Student: The target is pyrimidine/purine nucleoside phosphorylase from Shewanella baltica: MSLLEQVSVSKKANIYFDGKVASRSVFFADGSKQTLGVVQPGEYEFSTSQGEIMEVISGRFEVLLPETTTWQEFNEGTQFELAANVSFKIRNTAIAEYCCSYL

The starting binder is a nanobody: EVQLVESGGGVVQPGRSLRLSCAASGFAVSDFFMHWVRQAPGKGLEWIGNISFTGRTTYNPSLKSLVTISRDDSTNTLYLQMNSLRAEDTAIYYCARSLYLFPGMTLKYFNYWGKGTLVTVSS

This is the structural model for those sequences.
Amino acid sequence: MSLLEQVSVSKKANIYFDGKVASRSVFFADGSKQTLGVVQPGEYEFSTSQGEIMEVISGRFEVLLPETTTWQEFNEGTQFELAANVSFKIRNTAIAEYCCSYL
Amino acid sequence: EVQLVESGGGVVQPGRSLRLSCAASGFAVSDFFMHWVRQAPGKGLEWIGNISFTGRTTYNPSLKSLVTISRDDSTNTLYLQMNSLRAEDTAIYYCARSLYLFPGMTLKYFNYWGKGTLVTVSS
Repeated sequence: MSLLEQVSVSKKANIYFDGKVASRSVFFADGSKQTLGVVQPGEYEFSTSQGEIMEVISGRFEVLLPETTTWQEFNEGTQFELAANVSFKIRNTAIAEYCCSYL
Repeated sequence: EVQLVESGGGVVQPGRSLRLSCAASGFAVSDFFMHWVRQAPGKGLEWIGNISFTGRTTYNPSLKSLVTISRDDSTNTLYLQMNSLRAEDTAIYYCARSLYLFPGMTLKYFNYWGKGTLVTVSS
């Protein structure tokens, strides 16, 4: 079991795509932020306003990385990092979860 | 327009140190992943390491003790410090940029490359 310790958690969830993606914001003492997301099966486009590390917590995502045409698979326990101000897509065929760190 | 220009190459004696520079324009080096890659004569491309937008560095394990990557955000310049140079370090050295980073990533995912600077280690 992976735990985030000594954090503040927002009571209100972040809701996207008509509820198909929901996340919870988590704040650390140093001011850094993560979000914990649950994603229903589907395909979604995201953009970054700052650098991000996306970690797959459970399940599996396919990711269309910026400026690519081939989907890359990311299984539970793997991660990828993205620069600010880029767009990417994710898709999943079963419920999957992520932890996104904002840098 | 995105440009990367390496400099600082040349002939250097074995055992000496050399610092290469990569001047970037059209983007801020602190907003992306910046990489150093080299190609020895007759060999394929060898990734040296990177520096992330947070300043975190990651190195090829085989070169980790010999190199240090840094950057100066005020001059928008990436650096490669190489120490205890050997003849096998003779190569064209490139800087490159990527929009993302993941384990097992190949060099095809780097979207801009400099033209390289030649380092020759010879007595």

How does it sit?

Tutor: All structures and binding outcomes here are computed predictions, not measurements. Numbering runs sequentially along each chain, with no antibody scheme.

The binder's CDR3 loop lays Leu99, Tyr100 and Phe102 on a largely nonpolar patch that includes target Leu65, Pro66, Phe74, Phe80 and Leu82. Binder Leu99 and Leu101 form backbone hydrogen bonds with target Ala83 and Glu81, respectively. From CDR1 and CDR2, Phe33 and Phe53 add packing around target Leu82, while binder Arg56 forms a salt bridge with target Glu81. This design is our first reference, the running best against which each trial is judged.

Student: What does Y100R do in CDR3?

Tutor: It is inferior by the score. The tyrosine rests against target Leu65, Pro66 and Leu82, whereas the arginine variant has no reliable placement, so its contacts are unknown. A charge probably suits those nonpolar neighbours poorly.

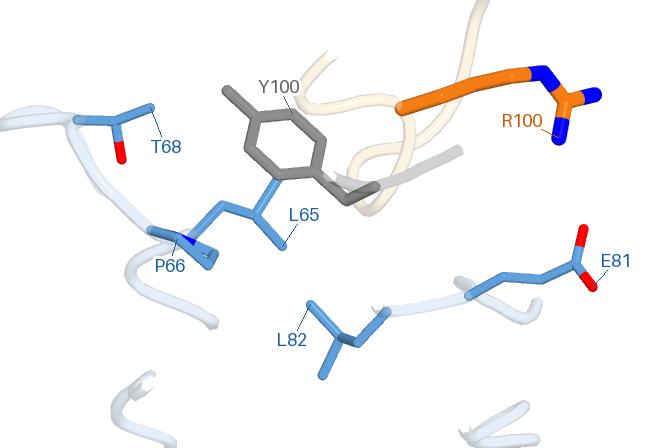
Y100R is overlaid on the earlier pose, with the old side chain gray, the new one orange, and target residues including Leu65, Pro66 and Leu82 blue. These views use one predicted model apiece and draw its polar contacts as dashes; only those that persist from model to model count as bonds in the text.

Student: And D31K+F102R, in CDR1 and CDR3?

Tutor: The pair is inferior by the score and leaves the pose uncertain. Binder Asp31 only grazes target Ala83, while Phe102 lies against target Leu65, Phe74 and Phe80. Losing that ring seems the likelier cause, but neither change is isolated.

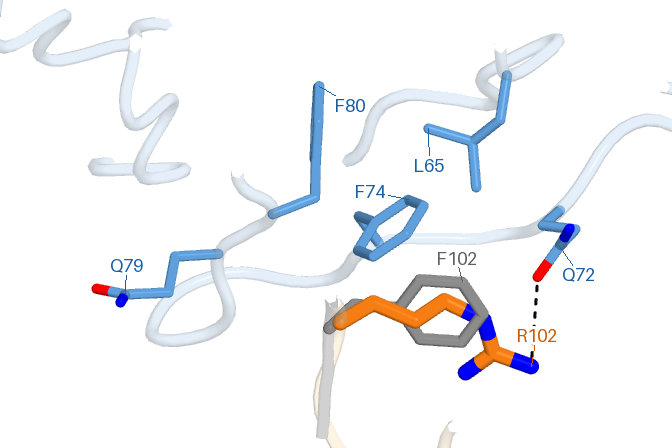
F102R is shown beside target Leu65, Phe74 and Phe80.

Student: How does Y100D fare?

Tutor: By the score it is inferior, with no dependable pose. Aspartate is short and costly to strip of water, so it is probably a poor substitute for a ring against target Leu65 and Leu82.

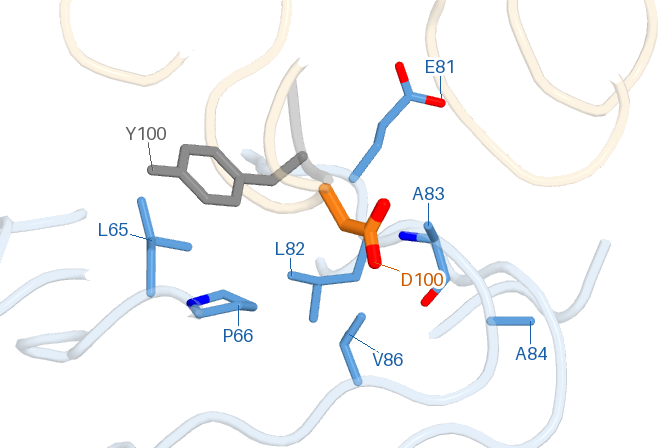
Y100D is overlaid on the earlier pose near target Leu65, Pro66 and Leu82.

Student: What about F33N+Y100W?

Tutor: That trial is inferior by the score, and the binder's position is unresolved. It removes the ring lying on target Glu81 and Leu82 while enlarging the one at binder position 100. Either could be responsible.

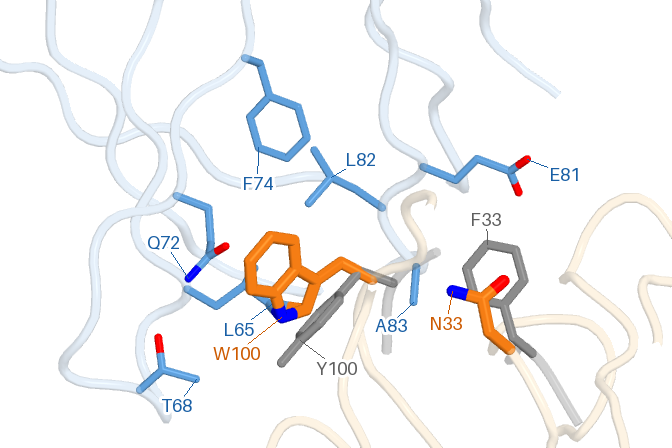
F33N+Y100W appears with target Leu65, Glu81 and Leu82.

Student: What happens with F33H?

Tutor: It comes out inferior by the score, with no trustworthy placement. Histidine keeps a ring but is smaller and more polar, so it may cover target Glu81 and Leu82 less well than phenylalanine.

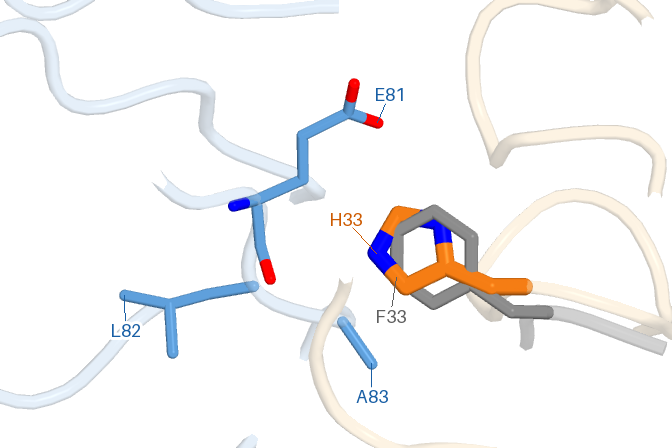
F33H is shown by target Glu81, Leu82 and Ala83.

Student: And F33N+T54L, which brings in CDR2?

Tutor: This is also inferior by the score. Binder Thr54 touches target Leu103 in the reference, but the variant's pose is too uncertain to show what leucine does there. Losing binder Phe33 is a plausible cause, though unproven for this pair.

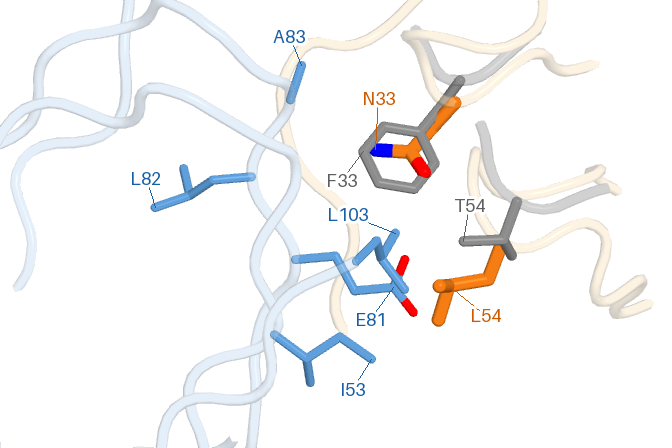
F33N+T54L appears near target Glu81, Leu82 and Leu103.

Student: What comes of L99V in CDR3?

Tutor: The result is inferior by the score and lacks a clear pose. The leucine lies against target Pro66 and Glu67. Valine is nonpolar too, but being shorter and branched nearer the backbone, it may lose that reach or disturb the hydrogen bond to target Ala83.

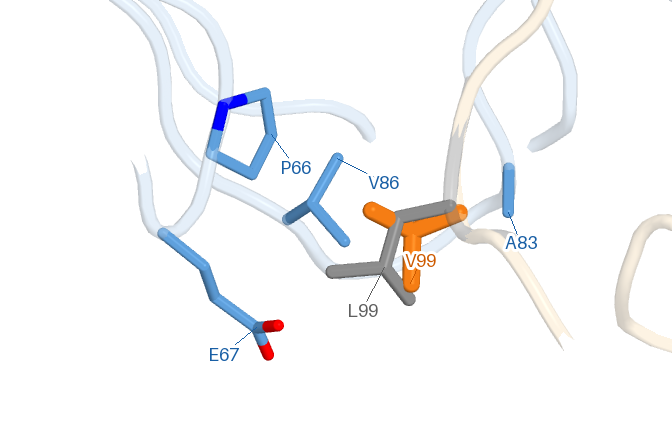
L99V is shown with target Pro66, Glu67 and Ala83.

Student: How about F102H?

Tutor: Histidine there is inferior by the score, and no convincing complex emerges. This single change suggests that target Leu65, Phe74 and Phe80 prefer phenylalanine's nonpolar ring to one whose nitrogens need hydrogen-bond partners.

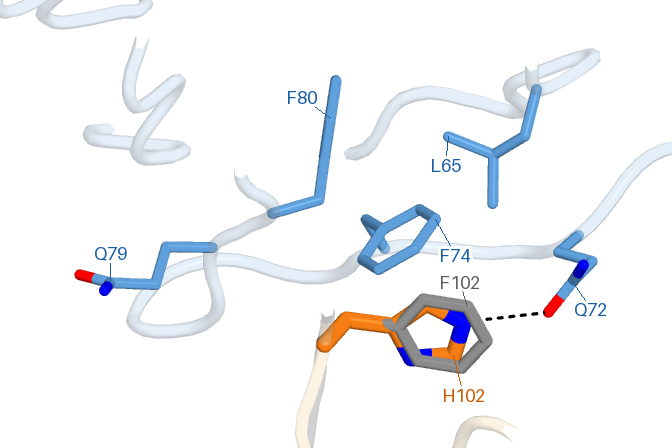
F102H appears beside target Leu65, Phe74 and Phe80.

Student: And Y100N?

Tutor: It is inferior by the score, again without a reliable pose, so the starting design remains the reference. Asparagine is neutral, which suggests that even an uncharged side chain, if small and polar, cannot replace the packing on target Leu65, Pro66 and Leu82.

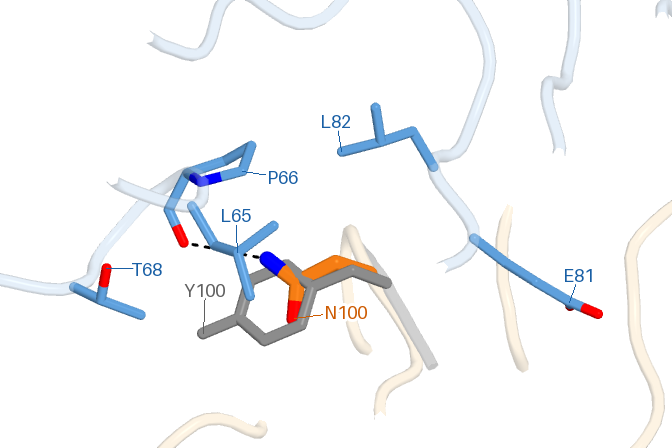
Y100N is shown near target Leu65, Pro66 and Leu82.

Student: What does F33R+Y100W give?

Tutor: A design inferior by the score. Arginine could in principle pair with target Glu81, which binder Phe33 touches, but there is no dependable pose to support that. Tryptophan again comes with the loss of Phe33, so its own effect is unknown.

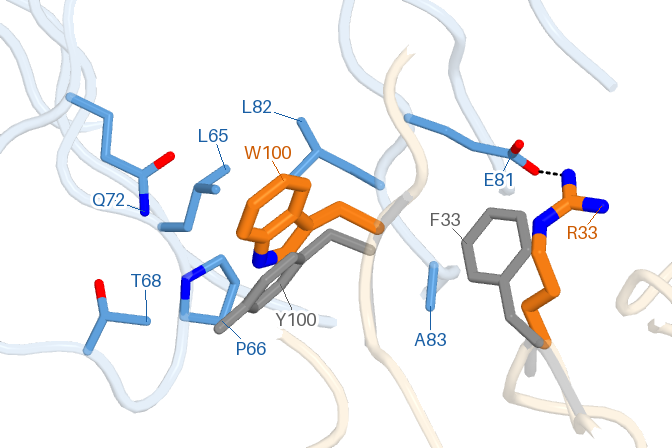
F33R+Y100W appears with target Leu65, Glu81 and Leu82.

Student: How does Y100I do?

Tutor: It is superior by the score and becomes the reference. Isoleucine keeps contact with target Leu65 and Pro66, though not Leu82. Target Gln72 gains packing from binder Phe102 and loses its hydrogen bond to binder Tyr109. A wholly nonpolar side chain may suit this patch better than tyrosine with its hydroxyl.

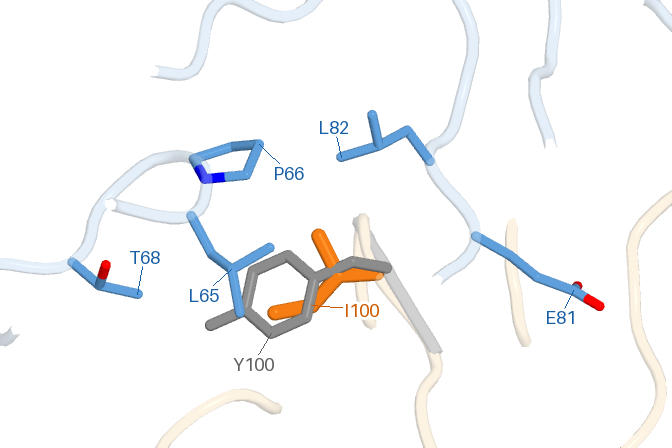
Y100I is shown beside target Leu65, Pro66 and Leu82.

Student: What about F32W in CDR1?

Tutor: That is inferior by the score and is dropped. The phenylalanine just brushes target Ala83, and tryptophan finds no lasting contact. Elsewhere, binder Ile100 trades target Pro66 for Phe80 and Leu82, binder Phe33 gains some packing, and Thr54 and Leu99 lose some. The larger ring may shift the loops.

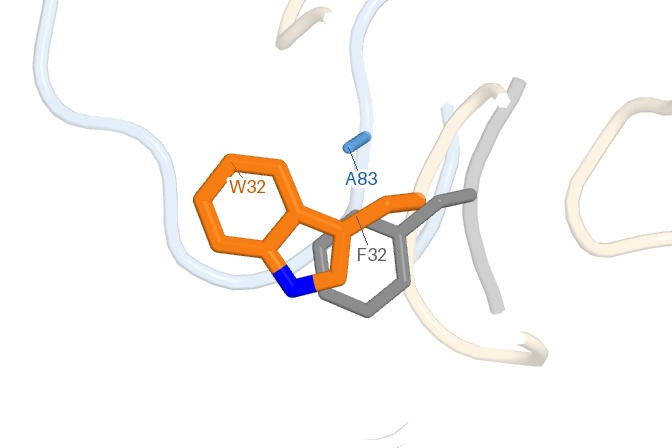
F32W appears near target Ala83.

Student: And L101A+Y109L, both in CDR3?

Tutor: Together they are superior by the score, and both carry forward. Alanine gives up leucine's packing on target Glu81 but keeps the backbone hydrogen bond, which needs no large side chain. Binder position 109 switches from target Thr68 to Gln72. Among other shifts, binder Ile100 moves from target Pro66 to Phe80 and Leu82, and Phe102 loses target Leu65. Neither change can be credited alone.

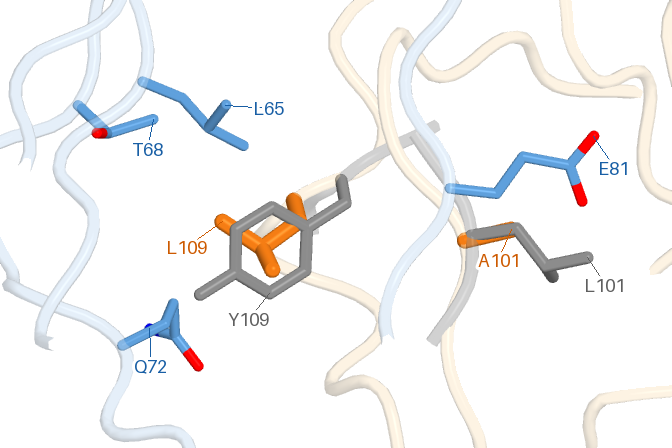
L101A+Y109L is shown with target Thr68, Gln72 and Glu81.

Student: What does I100F do?

Tutor: By the score it is superior, giving a new reference. Phenylalanine keeps target Leu65 and exchanges Phe80 and Leu82 for Pro66 and Thr68. Binder Leu99 regains target Glu67, and Phe102 returns to target Leu65 while leaving Gln72. The site seems to welcome a broad ring without tyrosine's hydroxyl.

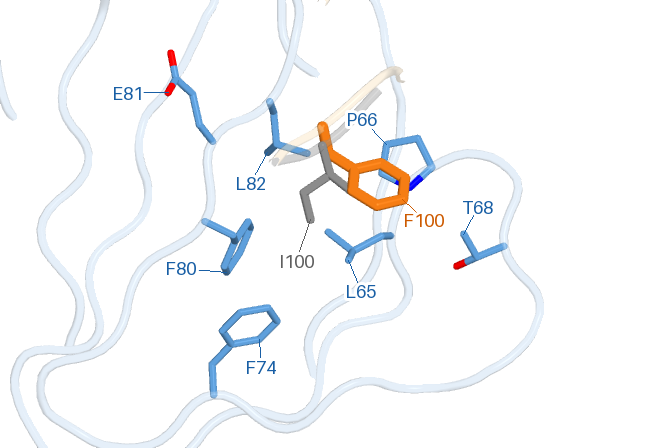
I100F appears beside target Leu65, Pro66 and Thr68.

Student: How about V29I+T57R, in CDR1 and CDR2?

Tutor: The pair is superior by the score and is kept. Neither position steadily touches the target before or after, while binder Phe53 loses target Glu81 and binder Thr54 loses target Leu103. The contacts do not explain this gain.

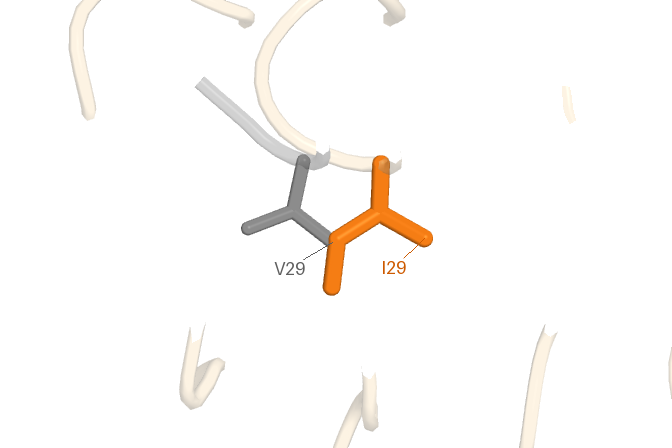
V29I is shown with no target residue close enough to draw.

Student: And F100M+F102L?

Tutor: That is far inferior by the score, so the reference stands. The two rings cover target Leu65, Thr68, Phe74 and Phe80, and without them no credible pose appears. Both replacements are nonpolar, so shape probably matters as well, though the loss cannot be assigned to either one.

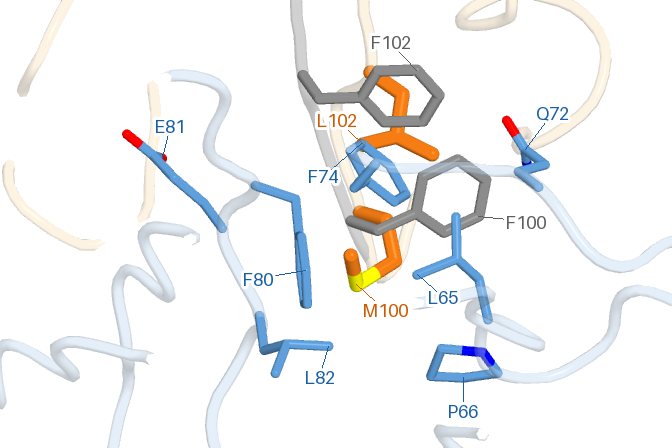
F100M+F102L appears near target Leu65, Phe74 and Phe80.

Student: Which design comes out best overall?

Tutor: The one carrying V29I+T57R+Y100F+L101A+Y109L, which is far superior to the start by the score and has a confidently predicted interface: EVQLVESGGGVVQPGRSLRLSCAASGFAISDFFMHWVRQAPGKGLEWIGNISFTGRRTYNPSLKSLVTISRDDSTNTLYLQMNSLRAEDTAIYYCARSLFAFPGMTLKLFNYWGKGTLVTVSS

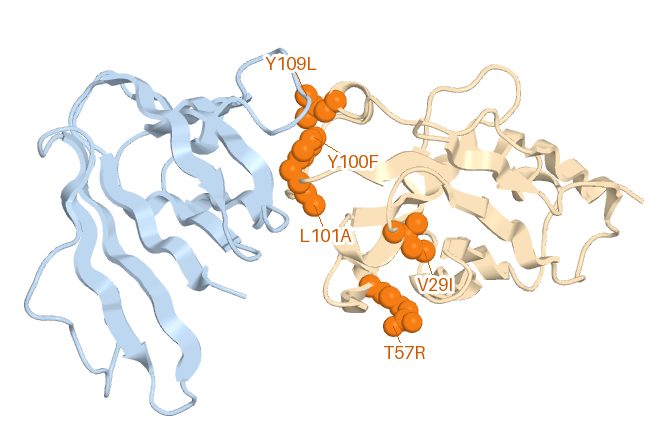
The final complex shows the target in pale blue and the binder in pale orange, with side chains that differ from the start as orange spheres.

Student: What does this target want from a binder?

Tutor: The predictions favor a nonpolar CDR3 core: Leu99 against target Pro66, Glu67 and Val86, Phe100 against target Leu65 and Thr68, and Phe102 against target Leu65, Phe74 and Phe80. Backbone hydrogen bonds to target Ala83 and Glu81 hold that loop, and alanine at binder position 101 is enough to keep the latter.

Around the core, binder Phe33 covers target Glu81, Phe53 lies by target Leu82 and Leu103, and Leu109 meets target Thr68 and Gln72. Binder Arg56 and Arg97 form salt bridges with target Glu81 and Glu67, and binder Asn111 hydrogen-bonds to the Glu67 backbone, although no trial tests these three residues or Phe53.

The predictions argue against charged or small polar side chains at binder position 100, histidine at 33 or 102, valine at 99, tryptophan at 32, and giving up the rings at 100 and 102 together.